User: The target is an integrase DNA-binding domain-containing protein from Burkholderiales, possibly just one domain of it.

Target sequence: MYVAVSPAGALSFRYDYRMSGRRETLVIGRYDPDIGAKRGRNPDDLDYGMSLSLTEARLLLARAWRLVEHGESPRATVAANAS

Starting nanobody, numbered sequentially along the chain: QVQLVESGGGLVQPGGSLRLSCAASGFTSDEILMAWFRQAPGKEREGVSWLIVALGLTTYVDSVKDRFTISRHNANNTVYLQMNMLKPEDTAIYYCAALDLRNYSGDVNKADYWGQGTQVTVSS

In silico complex, binder last:
């Protein structure tokens, strides 16, 4: 789990993991301080790739880590939910 | 009253190591980004490494990846930059910097607080 800094100085939260011998990268989302200034969102409504507070980023990182720990791909879970 | 004080700079041979320290004081929140910047003679100041204190997450510019490690000691509020396999092109003044993420403008390189810098010279 790490952050990335874009050339423009933007922060994104990312998670690199191995699944079935392959390296995968999930973009958890982008940091937005204005999200933290508003009332919190329901964690069940959060999705990967959204603008996130620090607290929301922690939650989604933990969710992705638990899926990988149990042998499930977070990317596959996102695709299943989208359909 | 936020203050950042760097130390640990010096002269070292190529392939050597140095550990920079940044003593930070006056912060009231862990919603801060601590960073190391450097400025070589005749060049613009550039970001080297970033640490989000609240999450413990880090990142690095590509040229120092796998050679430099940013870390933080919670008990004394000190941030470190461990620099290994040093090269002549790493020669610069190194600055500790901090950004209050609640005031983040969209650019982590626009830090709110800066130290005075510490010189690192890599020469045979």
């Amino acid at each position: 789990m790490y952050v990335a800094v874009s050339p423009a100085g933007a922060l994104s939260f990312r998670y690199d993991y191995r699944m079935s011998g392959r390296r995968e990268t999930l973009v958890i989302g982008r940091y937005d301080p204005d999200i933290g200034a508003k009332r919190g969102r329901n964690p069940d409504d959060l999705d990967y790739g959204m603008s996130l507070s620090l607290t929301e980023a922690r939650l989604l990182l933990a969710r992705a880590w638990r899926l990988v720990e149990h042998g499930e791909s977070p990317r596959a879970t996102v695709a299943a939910n989208a359909s | 009253q936020v203050q950042l004080v760097e130390s640990g700079g010096g002269l070292v041979q190529p392939g050597g190591s140095l550990r920079l320290s940044c003593a930070a004081s006056g912060f009231t929140s862990d919603e801060i980004l601590m960073a190391w910047f450097r400025q070589a003679p005749g060049k613009e100041r550039e970001g080297v490494s970033w640490l989000i204190v609240a999450l413990g997450l880090t990142t690095y510019v590509d040229s120092v990846k796998d050679r430099f490690t940013i870390s933080r000691h919670n008990a004394n509020n000190t941030v470190y930059l461990q620099m290994n396999m040093l090269k002549p092109e790493d020669t610069a003044i190194y600055y500790c910097a901090a950004l209050d993420l609640r005031n983040y403008s969209g650019d982590v390189n626009k830090a709110d607080y800066w130290g005075q810098g510490t010189q690192v010279t890599v020469s045979s």

Model: All structures and changes in binding here are computed, not measured.

User: The binder's Ile52, in CDR2, rests on target Val3, and its Asp107, in CDR3, grazes target Ala8 and Gly9. With I52L and D107H, would the complex be more or less stable?

Model: Far less stable, by prediction. No reliable binding arrangement emerges, and either mutation could be responsible.

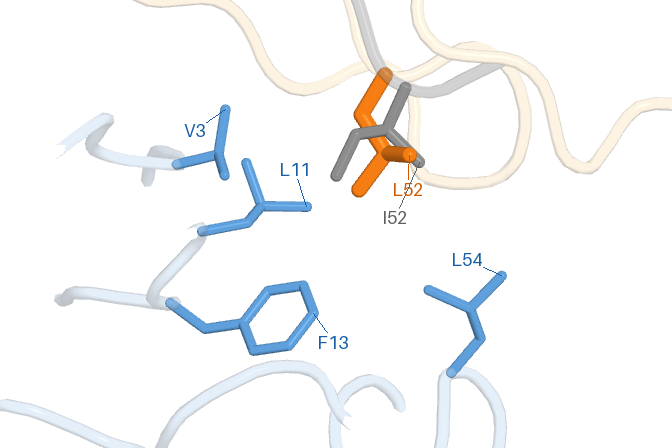
I52L near target Val3, Leu11, Phe13 and Leu54, with the old side chain gray, the new one orange and target residues blue. Throughout, dashed lines are the polar contacts of just the one model drawn; only those that persist from model to model count as bonds in the text.

User: With D107S alone, replacing that lightly touching aspartate, is binding tightened or loosened?

Model: Loosened, in the model. Ser107 hydrogen-bonds to the backbone of target Ala8 and meets Gly9, while binder Asn109 gains a bond to the backbone of target Pro7. These added contacts don't explain the loss.

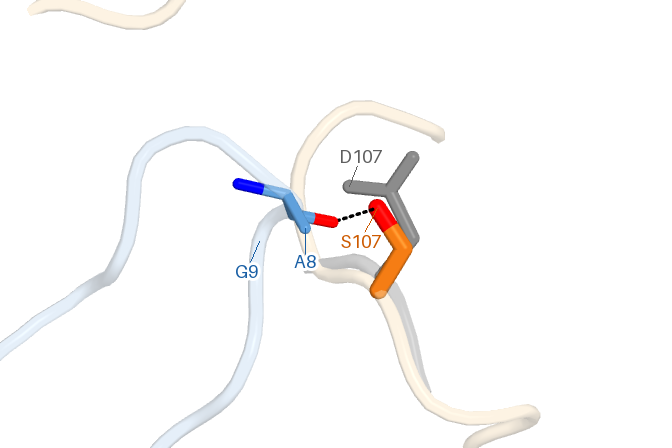
D107S beside target Ala8 and Gly9.

User: In CDR3, Gly106 skims target Ala8, Gly9 and Ala10, and Asn109 skims Gly9. Will the target be bound less tightly after G106L and N109Y?

Model: No, more tightly, as predicted, and this design becomes the baseline. Leu106 lies against target Tyr31. Tyr109 covers target Ser6, Pro7 and Gly9 and hydrogen-bonds to the Ser6 backbone. Binder Tyr104 gives up its backbone bonds to target Gly9 and Leu11 and its packing on Leu11, but reaches Asp34. The larger side chains probably bury more surface, though their shares can't be separated.

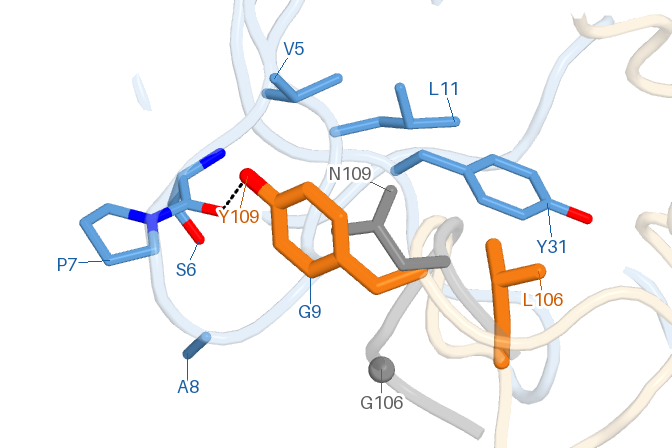
N109Y and G106L with target Val5 through Gly9, Leu11 and Tyr31.

User: Asp107 still only brushes target Ala8 and Gly9. Would D107N make the complex more or less stable?

Model: About equally stable in the prediction, so Asp107 stays. Asparagine makes the same faint contacts. Given the serine result, aspartate's shape may matter more than its charge.

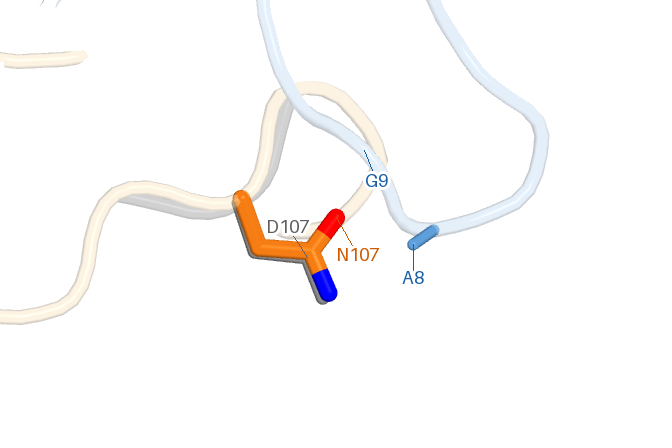
D107N next to target Ala8 and Gly9.

User: Binder Leu55 sits against target Phe13 and Arg58. Binder Leu101 touches target Tyr31 and Leu54, its backbone hydrogen-bonding to Tyr31. Do L55I and L101F tighten or loosen binding?

Model: They loosen predicted binding greatly. Ile55 moves to target Tyr31 and Leu54, Phe101 to Pro33, and binder Ile52 picks up Leu11 and Tyr31. Binder Glu31, Ala54 and Leu57 lose their links to target Leu54, Arg58 and Met1, respectively. The altered shapes seem to reseat the nanobody, though neither mutation is isolated.

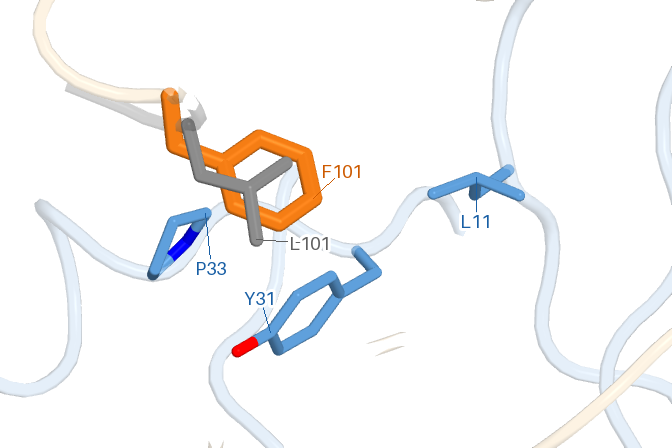
L101F near target Leu11, Tyr31 and Pro33, with the old binder overlaid on the new pose.

User: Glu31, in CDR1, contacts target Leu54, and binder Tyr109 covers target Ser6, Pro7 and Gly9. Will binding be weaker after E31P and Y109R?

Model: Yes, it is expected to be much weaker, with no dependable pose. Proline may distort CDR1, or arginine may be a poor substitute for the flat ring.

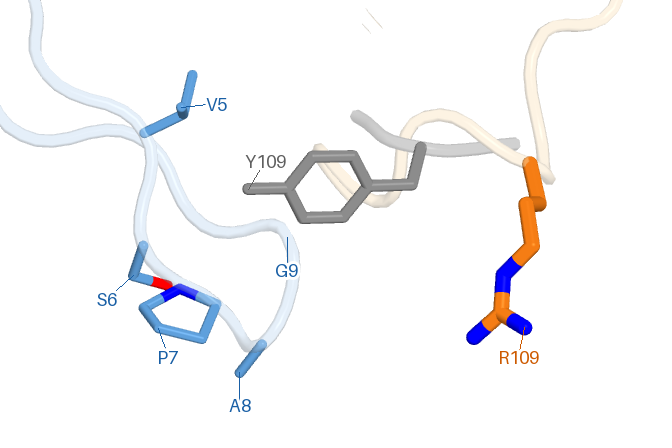
Y109R overlaid on the earlier design's pose, beside target Val5 through Gly9.

User: Ser105, in CDR3, has no lasting contact with the target. Would S105P leave the complex more or less stable?

Model: More stable, as computed, making this the baseline. Pro105 has no steady contact either, but neighboring Leu106 now reaches target Leu11. Proline restricts backbone rotation and may hold the loop in a shape suited to binding.

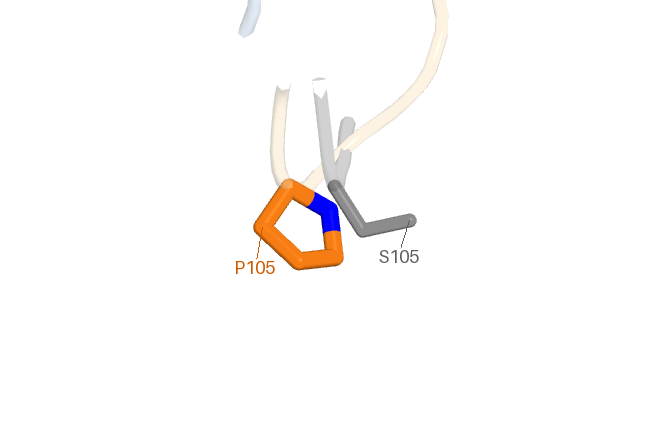
S105P, with no target residue close enough to be drawn.

User: Thr59, in CDR2, touches target Val3 and hydrogen-bonds to its backbone. With T59S, is binding tightened or loosened?

Model: Tightened, going by the model, and Ser59 joins the baseline. Both contacts remain, so they don't explain the gain. Perhaps losing the methyl group lets the hydroxyl settle more easily against the target's strand.

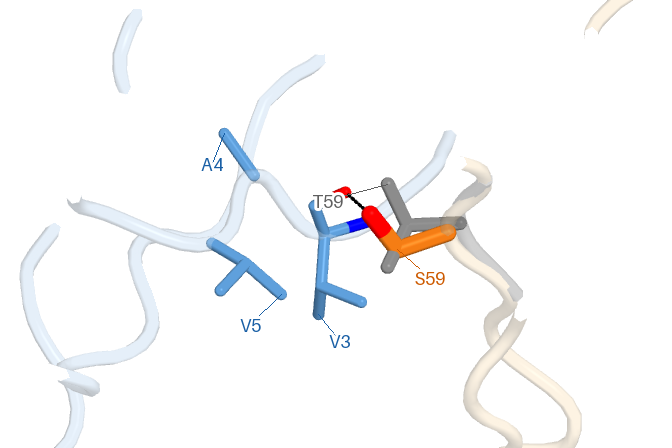
T59S beside target Val3, Ala4 and Val5.

User: Ser59 now holds that bond to target Val3. Will the target be bound less tightly after S59L?

Model: Yes, far less tightly, by prediction, and no convincing complex forms. Leucine has no hydroxyl to offer, which probably leaves a backbone group on the target's strand without its partner.

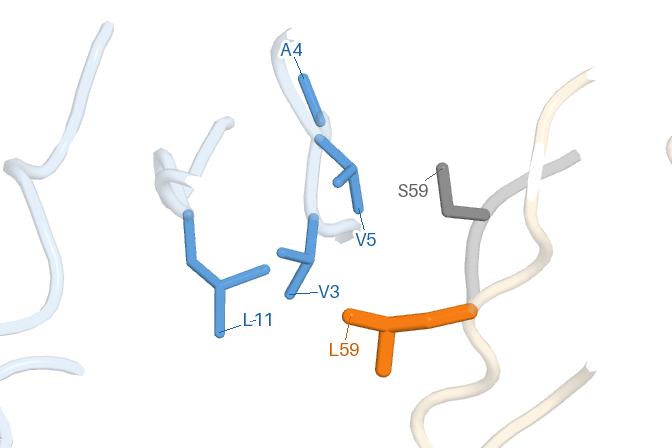
S59L near target Val3, Ala4, Val5 and Leu11.

User: Binder Leu101 nestles against target Tyr31 and Leu54. Would the complex be more or less stable with L101D?

Model: Much less stable in the calculation, which finds no trustworthy pose. Aspartate likely gives up hydrophobic packing and brings a charge that is costly to bury there.

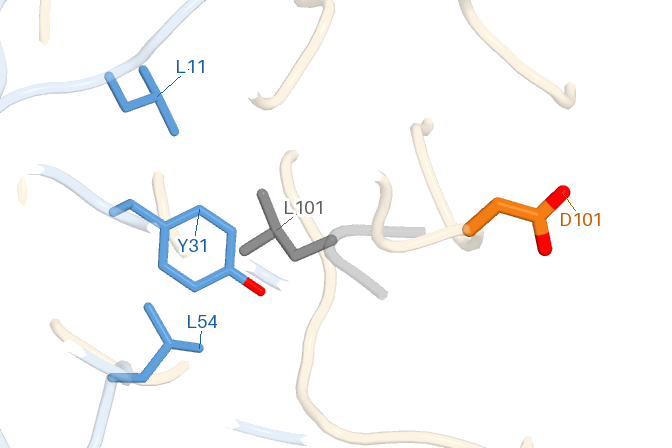
L101D overlaid on the earlier design's pose, near target Leu11, Tyr31 and Leu54.

User: In CDR3, Asn103 grazes target Pro33 and Tyr104 leans on target Asp34. Do N103V and Y104T tighten or loosen binding?

Model: They are predicted to loosen it sharply, leaving the binder's placement uncertain. Removing the ring may cost contact, or two side chains that branch near the backbone may reshape the loop.

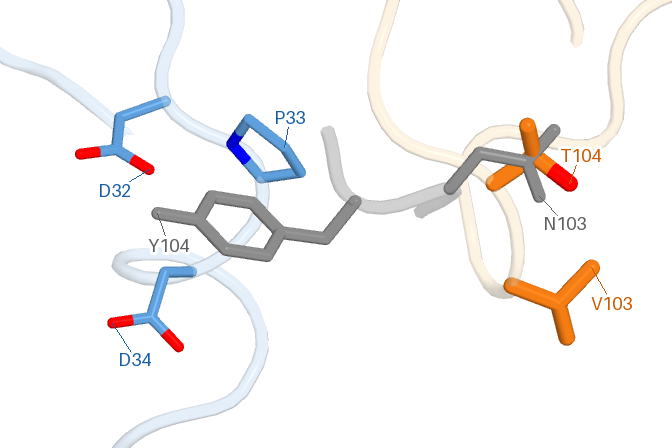
Y104T and N103V overlaid on the earlier design's pose, by target Asp32, Pro33 and Asp34.

User: Binder Leu55 fits against target Phe13 and Arg58. Will binding be weaker after L55Y?

Model: Yes, far weaker in the model, with no settled arrangement. This spot between the target's strand and helix seems to suit leucine's shape, and a long, rigid tyrosine may not fit.

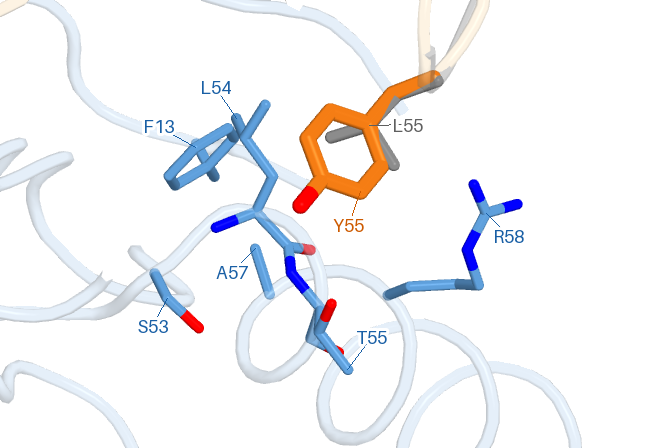
L55Y overlaid on the earlier design's pose, near target Phe13, Leu54, Ala57 and Arg58.

User: Would S59K, replacing the serine bonded to target Val3, make the complex more or less stable?

Model: Far less stable, as predicted, without a credible pose. Lysine can donate hydrogen bonds, but its charged tip probably lies too far out to replace serine's short link.

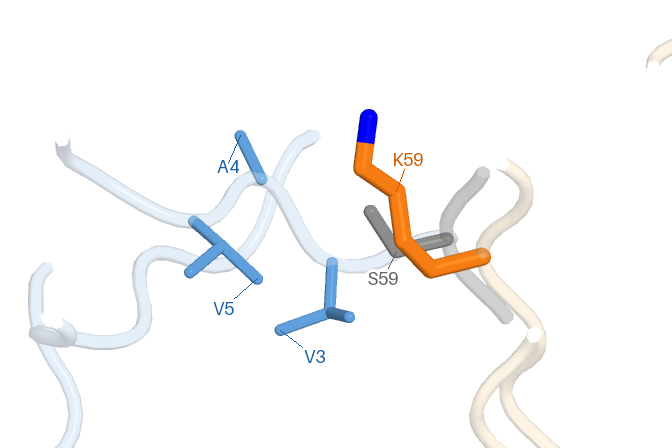
S59K beside target Val3, Ala4 and Val5.

User: Binder Leu106 now spans target Leu11, Tyr31 and Pro33. With L106V, is binding tightened or loosened?

Model: Loosened, by the look of the prediction. Val106 keeps Tyr31 and Pro33 but loses Leu11, suggesting that leucine's extra reach helps cover this hydrophobic patch.

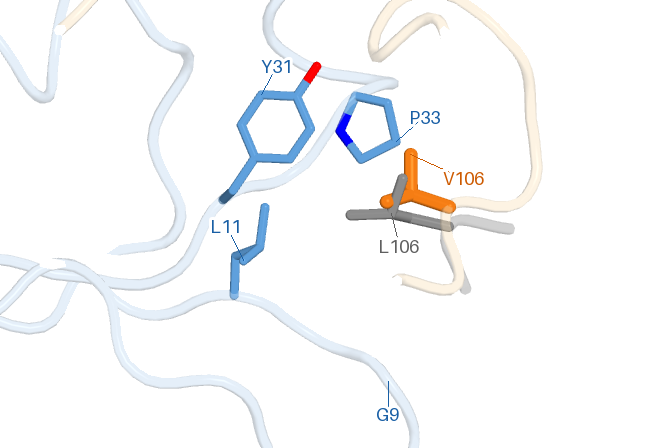
L106V with target Gly9, Leu11, Tyr31 and Pro33.

User: Binder Val108 touches target Val5, Gly9 and Leu11 and shares a backbone hydrogen bond with Gly9. Will the target be bound less tightly after V108P?

Model: No, about equally tightly in the model, and Val108 is kept. Proline retains all three packing contacts but loses the bond, having no backbone NH. Its compact fit or its rigidity may compensate.

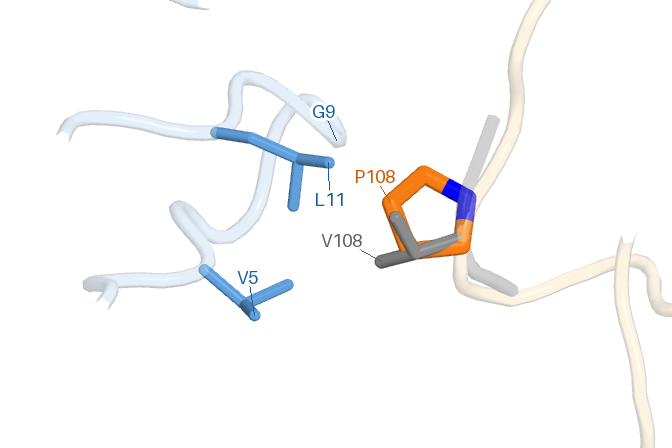
V108P against target Val5, Gly9 and Leu11.

User: If L101V replaced the leucine on target Tyr31 and Leu54, would the complex be more or less stable?

Model: Much less stable, as computed, and no reliable pose remains. Valine is nonpolar but shorter, so this site appears to need leucine's reach and shape as well as its hydrophobicity.

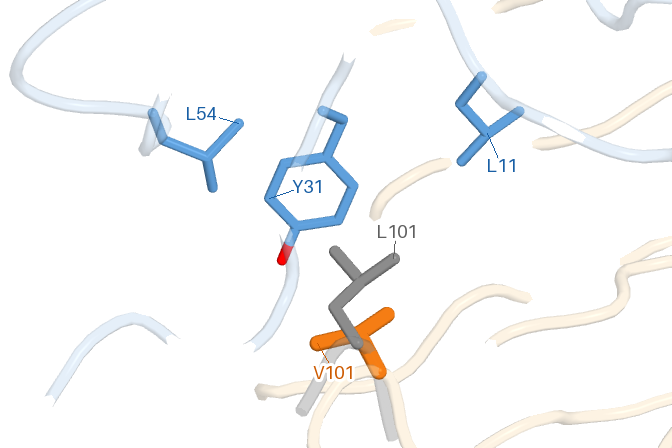
L101V overlaid on the earlier design's pose, near target Leu11, Tyr31 and Leu54.

User: Does D107P, at the aspartate skimming target Ala8 and Gly9, tighten or loosen binding?

Model: It loosens predicted binding severely, with no clear placement for the binder. So little direct contact is at stake that a change in loop shape seems the likelier cause.

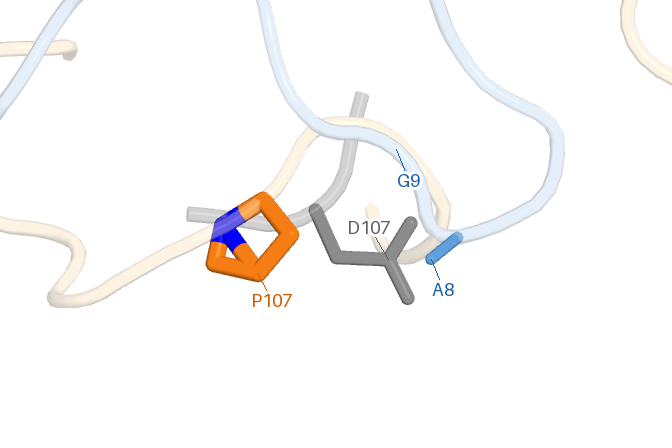
D107P beside target Ala8 and Gly9.

User: Will binding be weaker after S59Y, at the serine that bonds to target Val3?

Model: Yes, weaker by prediction, though less drastically than with leucine or lysine. Tyr59 lies along target Val3, Ala4 and Val5, but the hydrogen bond is gone. The broader packing may repay part of that loss, so size alone doesn't seem to govern this position.

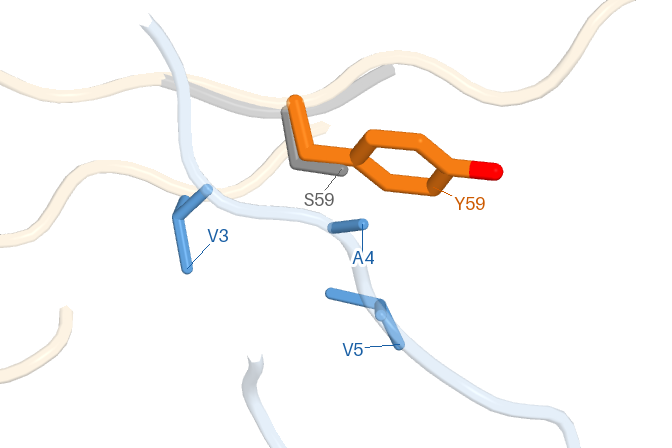
S59Y along target Val3, Ala4 and Val5.

User: Binder Val108 sits among target Val5, Gly9 and Leu11. Would V108L make the complex more or less stable?

Model: Far less stable in the model. Leu108 keeps Val5 and Gly9 but loses Leu11 and the backbone bond. Since proline does without that bond, poor fit of the longer side chain is the likelier problem.

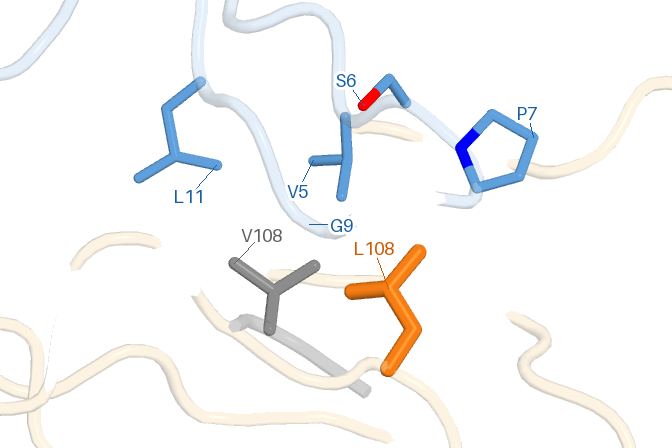
V108L near target Val5, Ser6, Pro7, Gly9 and Leu11.

User: Which design is best overall?

Model: The one carrying T59S, S105P, G106L and N109Y. It is predicted to bind far better than the start, with a confidently modelled interface.

Its sequence: QVQLVESGGGLVQPGGSLRLSCAASGFTSDEILMAWFRQAPGKEREGVSWLIVALGLTSYVDSVKDRFTISRHNANNTVYLQMNMLKPEDTAIYYCAALDLRNYPLDVYKADYWGQGTQVTVSS

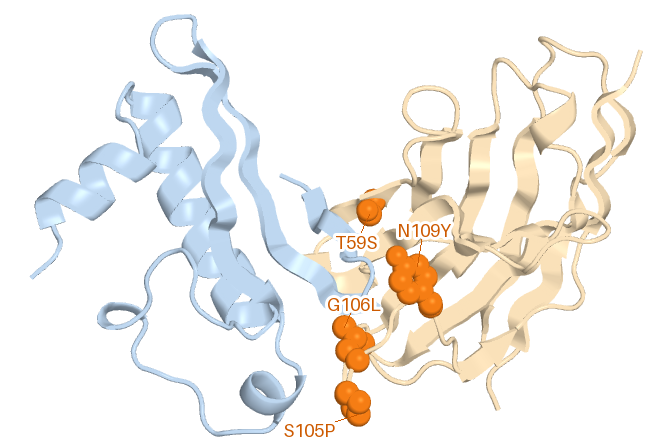
The final complex, target pale blue and binder pale orange, with side chains that differ from the start as orange spheres.

User: What does this target want from a binder?

Model: The predictions favor close nonpolar packing plus hydrogen bonds to the target's backbone. In CDR2, Trp50, Ile52 and Leu57 cover the target's strands around Val3, Val5 and Phe13, Leu55 fits against Phe13 and Arg58, and position 59 does best as a small serine bonded to Val3.

In CDR3, they favor leucines at 101 and 106 around target Tyr31, and compact valine or proline at 108. The best design also has Tyr109 over the target's Pro7 loop, though that residue is never varied alone. Proline at 105 and aspartate or asparagine at 107 are preferred, probably for loop shape.

The models argue against tyrosine at 55, losing serine's bond at 59, charge at 101, shortening either CDR3 leucine, serine or proline at 107, and leucine at 108.